The surface in question spanned several strands, a helical stretch and nearby loops of a DUF4258 domain-containing protein from Bacteria candidate phyla. It mixed hydrophobic and aromatic side chains with charged ones, and the binder was a nanobody. Every structure and outcome described here was predicted by computation, and none was measured in an assay.

Target sequence: MKFRFTHHAEYRVFIERNISAEAIKETIRTPDTVTALPDGVIKCSKKLEAGMLTVVYCKDKNTYIIITAYFK

Starting nanobody: QVQLQESGGGLVQAGESLRLSCAASGGTSSIGSMGWFRQAPGKEREFVASILWSDGKTYAMDFVKGRFTISRDNSKNTLYLQMNSLKPEDTAVYYCAAAWEEIPVKYPEEYYYWGQGTQVTVSS

Predicted starting complex, target first:
Amino acid sequence: MKFRFTHHAEYRVFIERNISAEAIKETIRTPDTVTALPDGVIKCSKKLEAGMLTVVYCKDKNTYIIITAYFK
Amino acid sequence: QVQLQESGGGLVQAGESLRLSCAASGGTSSIGSMGWFRQAPGKEREFVASILWSDGKTYAMDFVKGRFTISRDNSKNTLYLQMNSLKPEDTAVYYCAAAWEEIPVKYPEEYYYWGQGTQVTVSS
């Protein structure tokens, strides 16, 4: 699973929100819920030990482009 | 595709009030939060206030607390900003913005949908 982030999203997700790449991969791979958003964007959520993680992404061929991720 | 349209801007005297509205249309079920930003000439776009769409919890900058109130009407998909005790320093273009995140969002790049802006001018 190949990732990249939009603009400053990497800093917000990894540093400010302390979310790991492993948590993002797990949420995308085996989500509890999935919602299709406009413009080919996907919002998925999974209950993890740390809480309910939500990941918003779009897919460009073989790459997952992470727009944002957050715990609620 | 979500579309946002602001209204309610104008010219007022210091100490007066204005109410801004922002009507959302299109794929609005994707909205997790909405907010107001403002941009004065020569300055960066500045966060004013935001509201979580599901529970109505609000966040506002200290410089507007007690004067500005953000609110929503879910039945009309409309965001409001009540601006009281206006000061000349509140003069700016006010932008409505929407994000998918269901958490407090202060950064412009986390808002994916934007209105065209409405001018608020406060004279002394």

Residues are numbered sequentially along each chain, without an antibody numbering scheme. All mutations were in the nanobody, and each variant was built from and compared with the incumbent, the best design up to that point.

The first variant, I103Q/Y107G in CDR3, underperformed the starting design in silico. It exchanged a hydrophobic side chain for an amide and removed an aromatic ring. Neither design could be placed on the target with confidence, so there were no contacts to explain the decline.

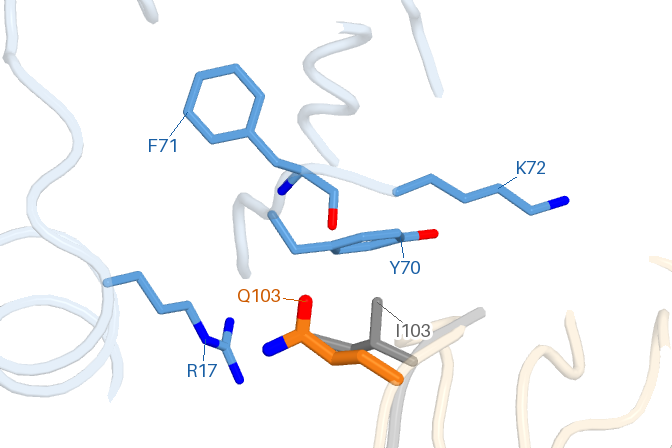
I103Q near target Arg17, Tyr70, Phe71 and Lys72, with the old side chain gray, the new one orange and target residues blue. Each close-up shows one of several predicted models, with close polar atoms joined by dashes; some don't hold up in repeat predictions, and the text doesn't count them.

E101D, also in CDR3, was about as likely to bind as the start, by the model. The side chain kept its charge and lost a methylene group, and the nanobody's placement remained uncertain.

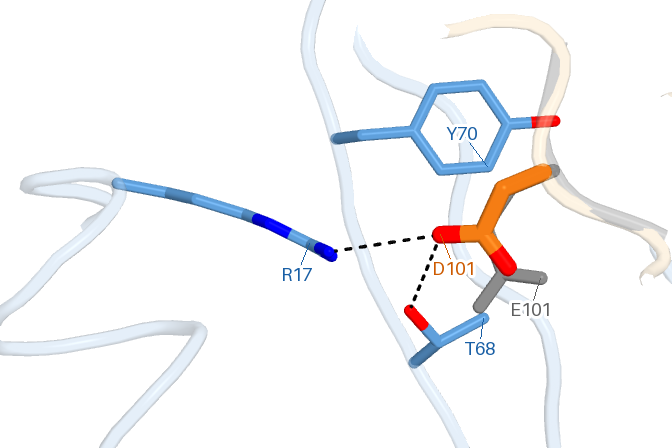
E101D with target Arg17, Thr68 and Tyr70.

The calculation had no real preference between E101I/E109Q and the start. With these CDR3 acids neutralized, a pose emerged in which Ile101 lay against target Tyr70 and Gln109 grazed target His7, His8 and Arg12. These contacts brought no advantage, and the start remained the incumbent.

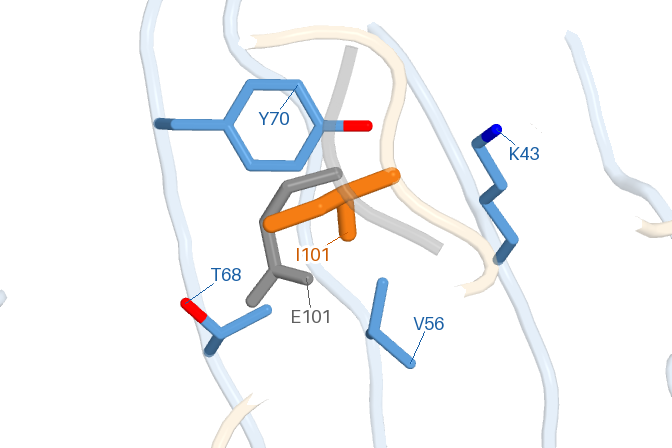
E101I with target Lys43, Val56, Thr68 and Tyr70.

W100Y/E109L, in the same loop, outperformed the start in silico by a wide margin and became the incumbent. The nanobody now had a defined pose. Tyr100 nestled against target Leu37, Val41, Val56 and Ile67, a hydrophobic patch on the strands, while Leu109 rested on target His8 and made a backbone hydrogen bond to target Arg12. Tyrosine may have fitted the patch better than the bulkier tryptophan, although this variant alone could not divide the credit.

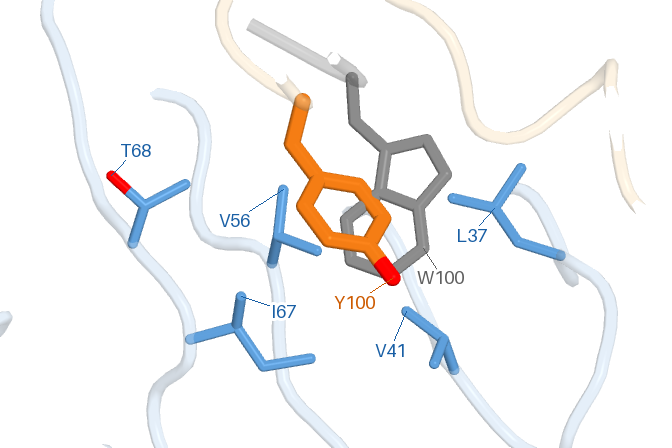
W100Y with target Leu37, Val41, Val56, Ile67 and Thr68.

S29T/V105N, in CDR1 and CDR3 respectively, was strongly disfavored by the calculation. Thr29 only brushed target Leu37 and Pro38, as serine had, and Asn105 skimmed target Arg12 as well as the Arg17 that valine had grazed. The larger changes lay elsewhere. Binder Glu101 lost its salt bridge to Arg12 and its packing on Arg17, and binder Glu110 switched its salt bridge from Arg17 to Arg12. New packing by binder Gln1 and Tyr107 apparently did not compensate, and neither mutation could be blamed individually.

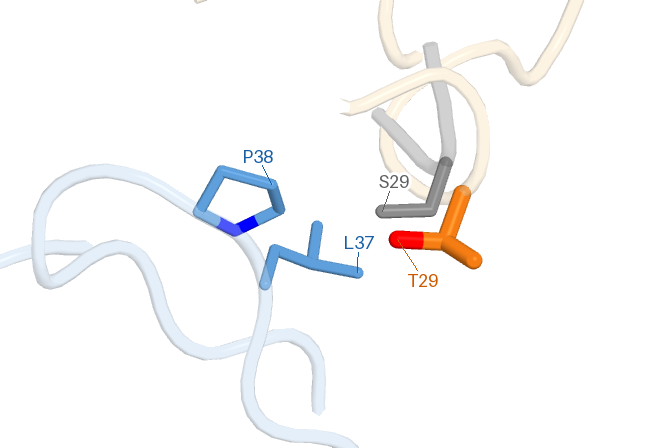
S29T with target Leu37 and Pro38.

Restoring the original CDR3 glutamate with L109E made no appreciable difference in silico. Like leucine, Glu109 lay on target His8 and hydrogen-bonded to target Arg12 through its backbone, an interaction that needs no particular side chain. Because this variant differed from the start only by W100Y, it identified the tyrosine as the main source of the earlier gain. The incumbent kept Leu109.

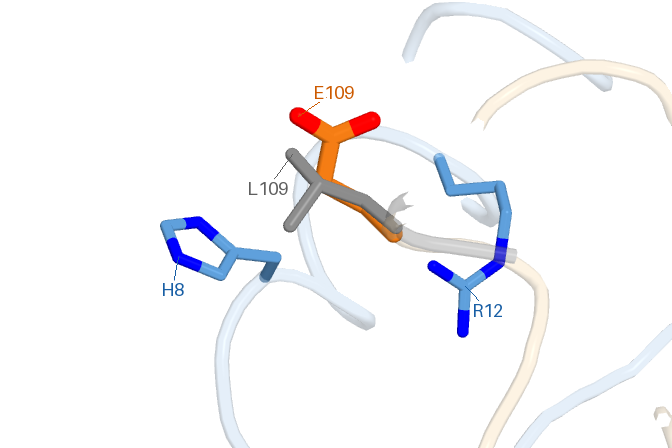
L109E with target His8 and Arg12.

E101D, now tried alongside Tyr100 and Leu109, made the nanobody more likely to bind, by the model, and was carried forward. Glu101 had formed salt bridges with target Arg12 and Arg17. Asp101 kept the bridge to Arg17, the hydrogen bond to target Thr68 and the packing on Thr68 and Tyr70, but gave up the bridge to Arg12 and the packing on Arg17. Binder Tyr112 gained a hydrogen bond to target Thr6, while binder Glu102 lost a backbone one to Tyr70.

This exchange did not obviously explain the gain, though a shorter acid has less flexibility to lose on binding. The same mutation had been neutral in the starting design, which suggested that fine adjustments paid only once the loop was anchored.

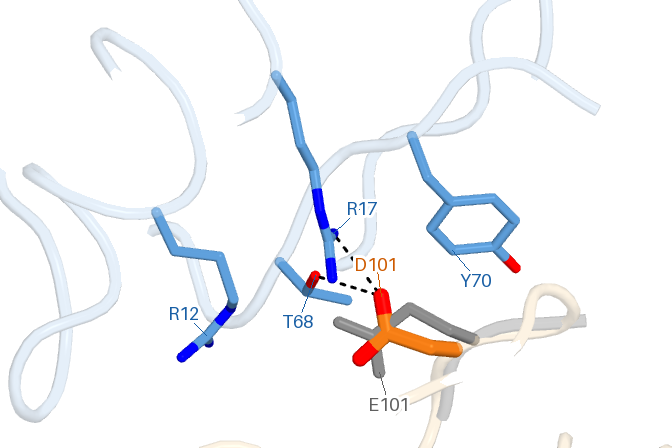
E101D with target Arg12, Arg17, Thr68 and Tyr70.

Shortening the next CDR3 acid, E102D, was neither favored nor disfavored by the calculation. Glu102 had paired with target Lys43 and Lys72 and hydrogen-bonded to target Tyr70. Asp102 lost the Lys43 bridge and that hydrogen bond, but still packed on Tyr70 and Lys72, kept the Lys72 bridge and added a backbone hydrogen bond there. In CDR2, binder Ser54 and Asp55 also engaged Lys72. Gains and losses seemed to cancel, and the mutation was not kept at this stage.

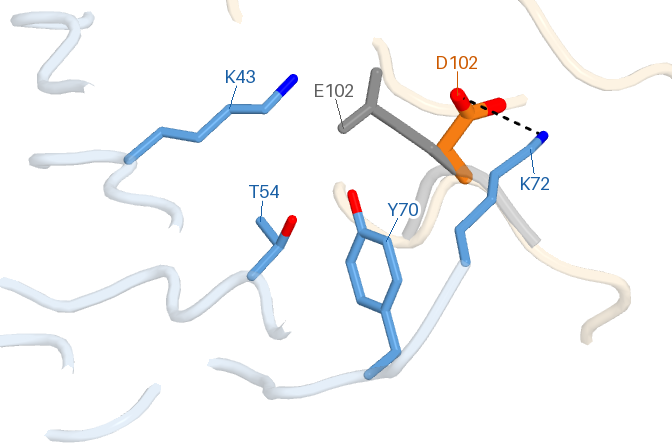
E102D with target Lys43, Thr54, Tyr70 and Lys72.

With E110Y, further along CDR3, the nanobody was far less likely to bind, by the model. Glu110 had leaned on target Arg12 and formed a salt bridge with target Arg17, whereas the tyrosine variant had no reliable pose. A large neutral ring was probably a poor replacement for a carboxylate beside these arginines.

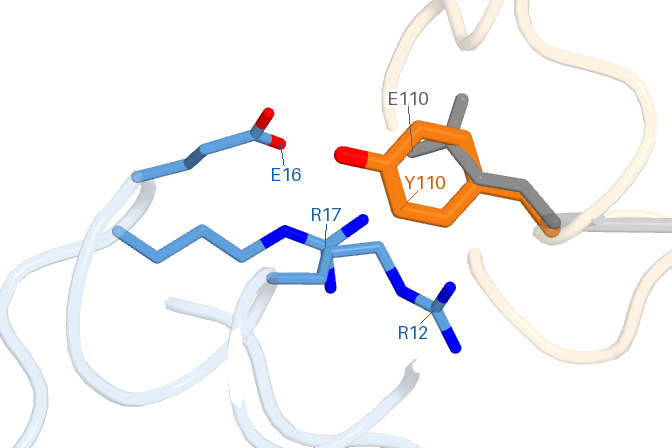
E110Y overlaid on the incumbent's pose, with target Arg12, Glu16 and Arg17.

V105I performed on a par with the incumbent in silico and was set aside. Either side chain at this CDR3 position made only glancing contact with target Arg17, so the extra carbon seemed to have little to do. Binder Glu102 lost its packing and salt bridge with target Lys72, at no evident cost.

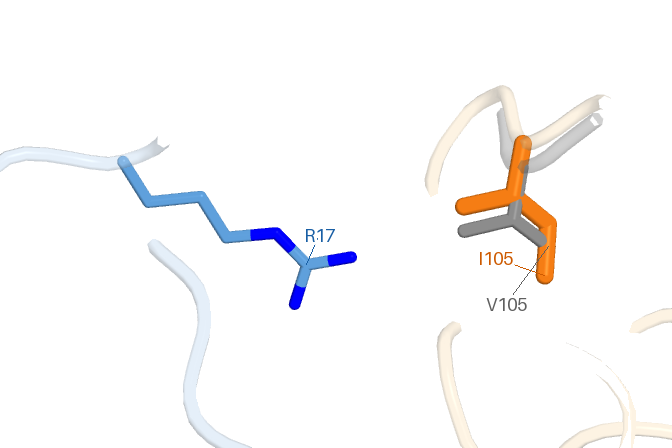
V105I with target Arg17.

The CDR3 pair E102D/E110D was favored by the calculation and became the new incumbent. Asp102, supported by binder Ser54 and Asp55, engaged target Lys72 just as it had in the single mutant. Asp110 formed a salt bridge with target Arg12, replacing glutamate's bridge to Arg17, and binder Asp101 now reached both arginines. Since E102D alone had been neutral, the gain pointed to E110D, at least in the presence of Asp102. The shorter acid plausibly allowed a better arrangement of charges around the arginines.

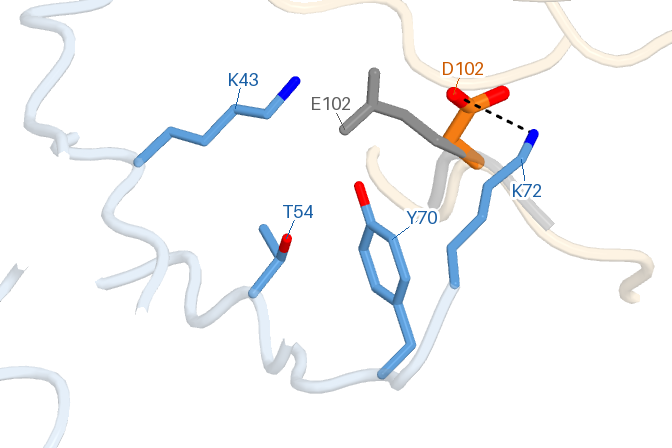
E102D with target Lys43, Thr54, Tyr70 and Lys72.

S29F/D102K, in CDR1 and CDR3, underperformed badly in silico. Ser29 had sat at the fringe near target Leu37 and Pro38, and Asp102 had been paired with target Lys72, but the variant could not be placed reliably. Putting a positive charge beside a target lysine was a likely cause, although the bulky phenylalanine may also have contributed.

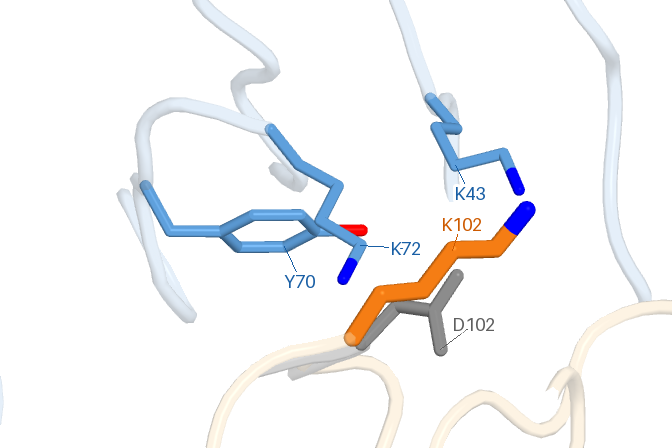
D102K with target Lys43, Tyr70 and Lys72.

The calculation heavily disfavored S30W/D55Y, which put aromatic rings into CDR1 and CDR2. Trp30 packed against target Leu37 and Pro38, which serine had scarcely reached. Tyr55 packed on target Lys72 and hydrogen-bonded to it, in place of aspartate's salt bridge. Binder Ser54 lost its hydrogen bond to Lys72, and binder Asp101 its bridge to target Arg12. The added packing apparently did not make up for the lost polar interactions.

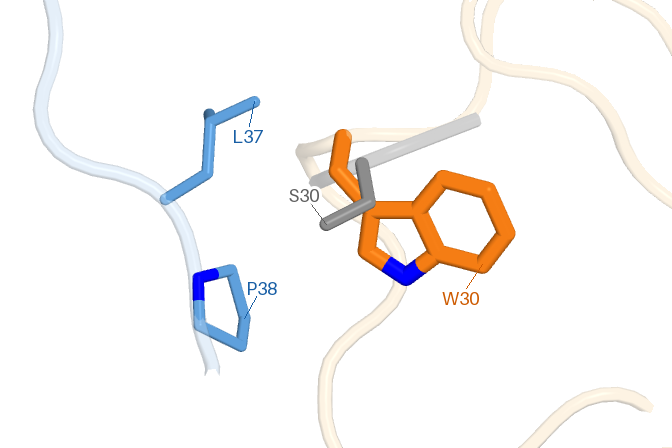
S30W with target Leu37 and Pro38.

Y100D/I103Y, both in CDR3, left the nanobody much less likely to bind, by the model. Tyr100 had covered the hydrophobic patch and Ile103 had lain against target Arg17, Tyr70 and Lys72; afterwards no dependable pose remained. Burying a carboxylate against leucine, valine and isoleucine would be expected to be costly, but the larger ring at 103 could have interfered too.

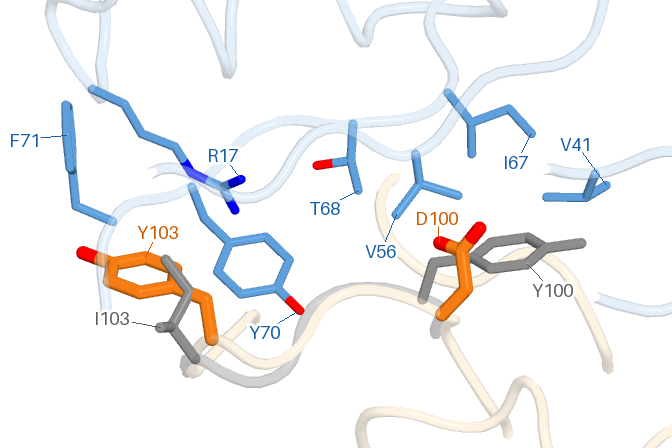
Y100D/I103Y overlaid on the incumbent's pose, with target Arg17, Val41, Val56, Ile67, Thr68, Tyr70 and Phe71.

D55Y/I103G, in CDR2 and CDR3, greatly underperformed the incumbent in silico, and its placement was uncertain. It removed both the acid that paired with target Lys72 and the isoleucine that packed on that lysine, Arg17 and Tyr70. Glycine may also have loosened the loop. D55Y had again accompanied a large decline, but it was never tested alone.

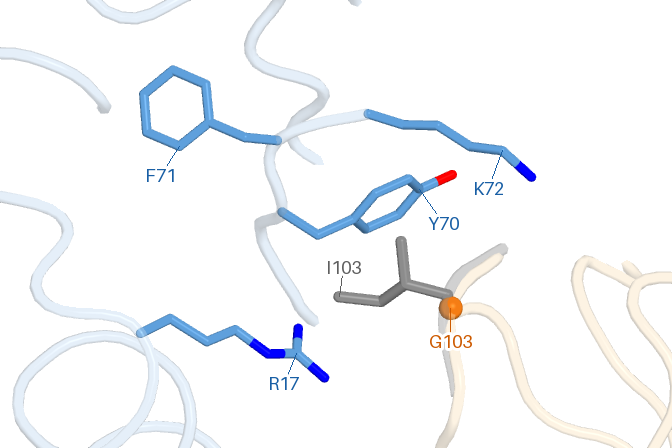
I103G overlaid on the incumbent's pose, with target Arg17, Tyr70, Phe71 and Lys72.

By the model, L52W/D101N was far less likely to bind than the incumbent. Trp52 in CDR2 hardly met target Lys72, much like the leucine before it. Asn101 in CDR3 kept the hydrogen bond to target Thr68 and packed on Thr68 and Tyr70, but could not form the salt bridges to Arg12 and Arg17. Binder Asp102 and Tyr107 picked up contacts with Tyr70 and Arg12, respectively. Asparagine is nearly the shape of aspartate, so lost charge was a plausible explanation, though the tryptophan could not be excluded.

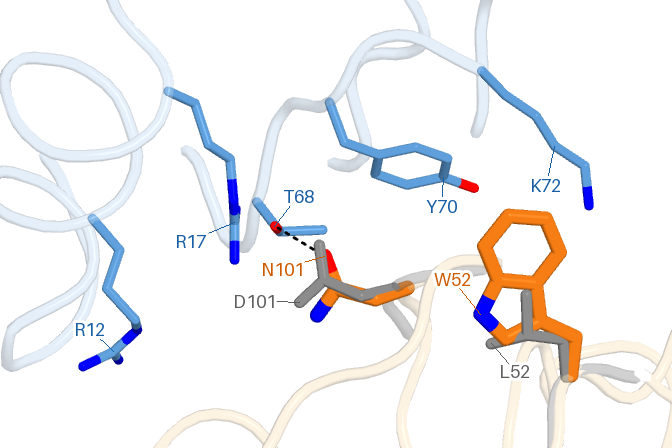
L52W/D101N with target Arg12, Arg17, Thr68, Tyr70 and Lys72.

The conservative CDR3 pair D101E/Y112F was disfavored by the calculation. Glu101 retained the bridges to target Arg12 and Arg17 and the hydrogen bond to Thr68, and added packing on Arg17 and Tyr70, while binder Ile103 lost its contact with Arg17. Tyr112 had rested on target Ile67, but Phe112, lacking the hydroxyl, made no persistent contact. Binder Gln1 and Asp102 gained hydrogen bonds. The decline agreed with the earlier preference for aspartate at 101, although either mutation could have caused it.

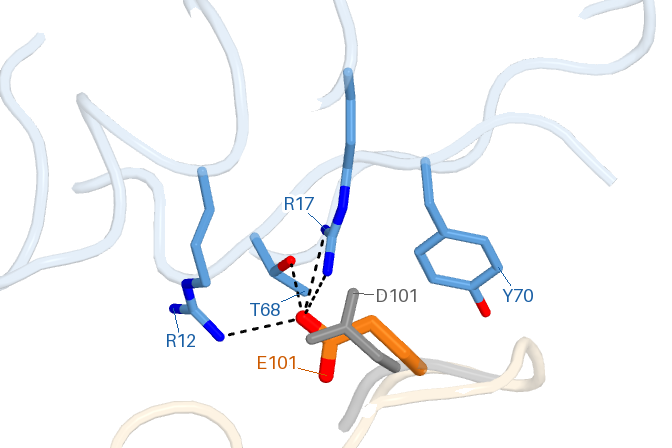
D101E with target Arg12, Arg17, Thr68 and Tyr70.

D101G/I103R, again in CDR3, underperformed severely in silico and yielded no trustworthy pose. It removed the carboxylate that had linked target Arg12 and Arg17, and put a positive charge where isoleucine had packed against target Arg17 and Lys72. Lost attraction and new repulsion may both have played a part.

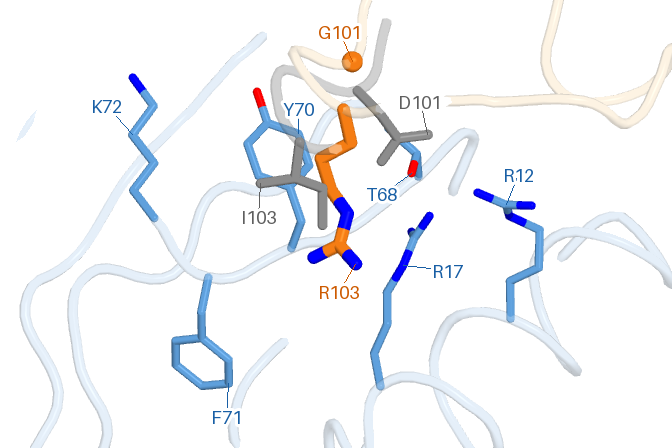
D101G/I103R with target Arg12, Arg17, Thr68, Tyr70, Phe71 and Lys72.

The best design overall was therefore the incumbent established by E102D/E110D. It carried W100Y/E101D/E102D/E109L/E110D, all in CDR3, had a confidently predicted interface and far outperformed the start in silico.

Final nanobody: QVQLQESGGGLVQAGESLRLSCAASGGTSSIGSMGWFRQAPGKEREFVASILWSDGKTYAMDFVKGRFTISRDNSKNTLYLQMNSLKPEDTAVYYCAAAYDDIPVKYPLDYYYWGQGTQVTVSS

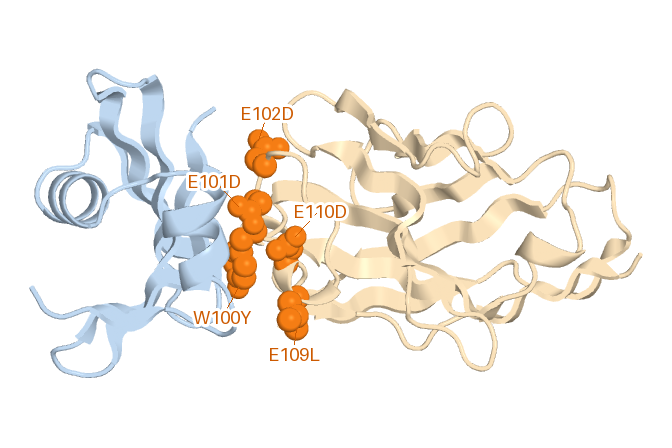
The whole final complex, with the target pale blue, the binder pale orange and side chains that differ from the start as orange spheres.

For this target, the predictions favored an aromatic anchor accompanied by short acids. The clearest preference was for binder Tyr100, rather than tryptophan, on target Leu37, Val41, Val56 and Ile67. Aspartates at binder positions 101 and 110 suited target Arg12 and Arg17, with Asp101 also hydrogen-bonding to Thr68. Target Lys72 was met by binder Ser54, Asp55 and an acid at 102, where either length served on its own. Binder Ile103 packed on target Arg17, Tyr70 and Lys72, and binder Tyr112 on target Ile67, though neither was varied alone. Position 109 accepted leucine or glutamate, and 105 valine or isoleucine.

The calculations argued against tyrosine at 110 and, with the caution due to paired mutations, against a charge on the hydrophobic patch, the loss of Ile103 and extra bulk in CDR1 or CDR2. Once the loop was anchored, they also consistently disfavored variants that put neutral or positive side chains in place of the acids paired with the target's arginines and lysine.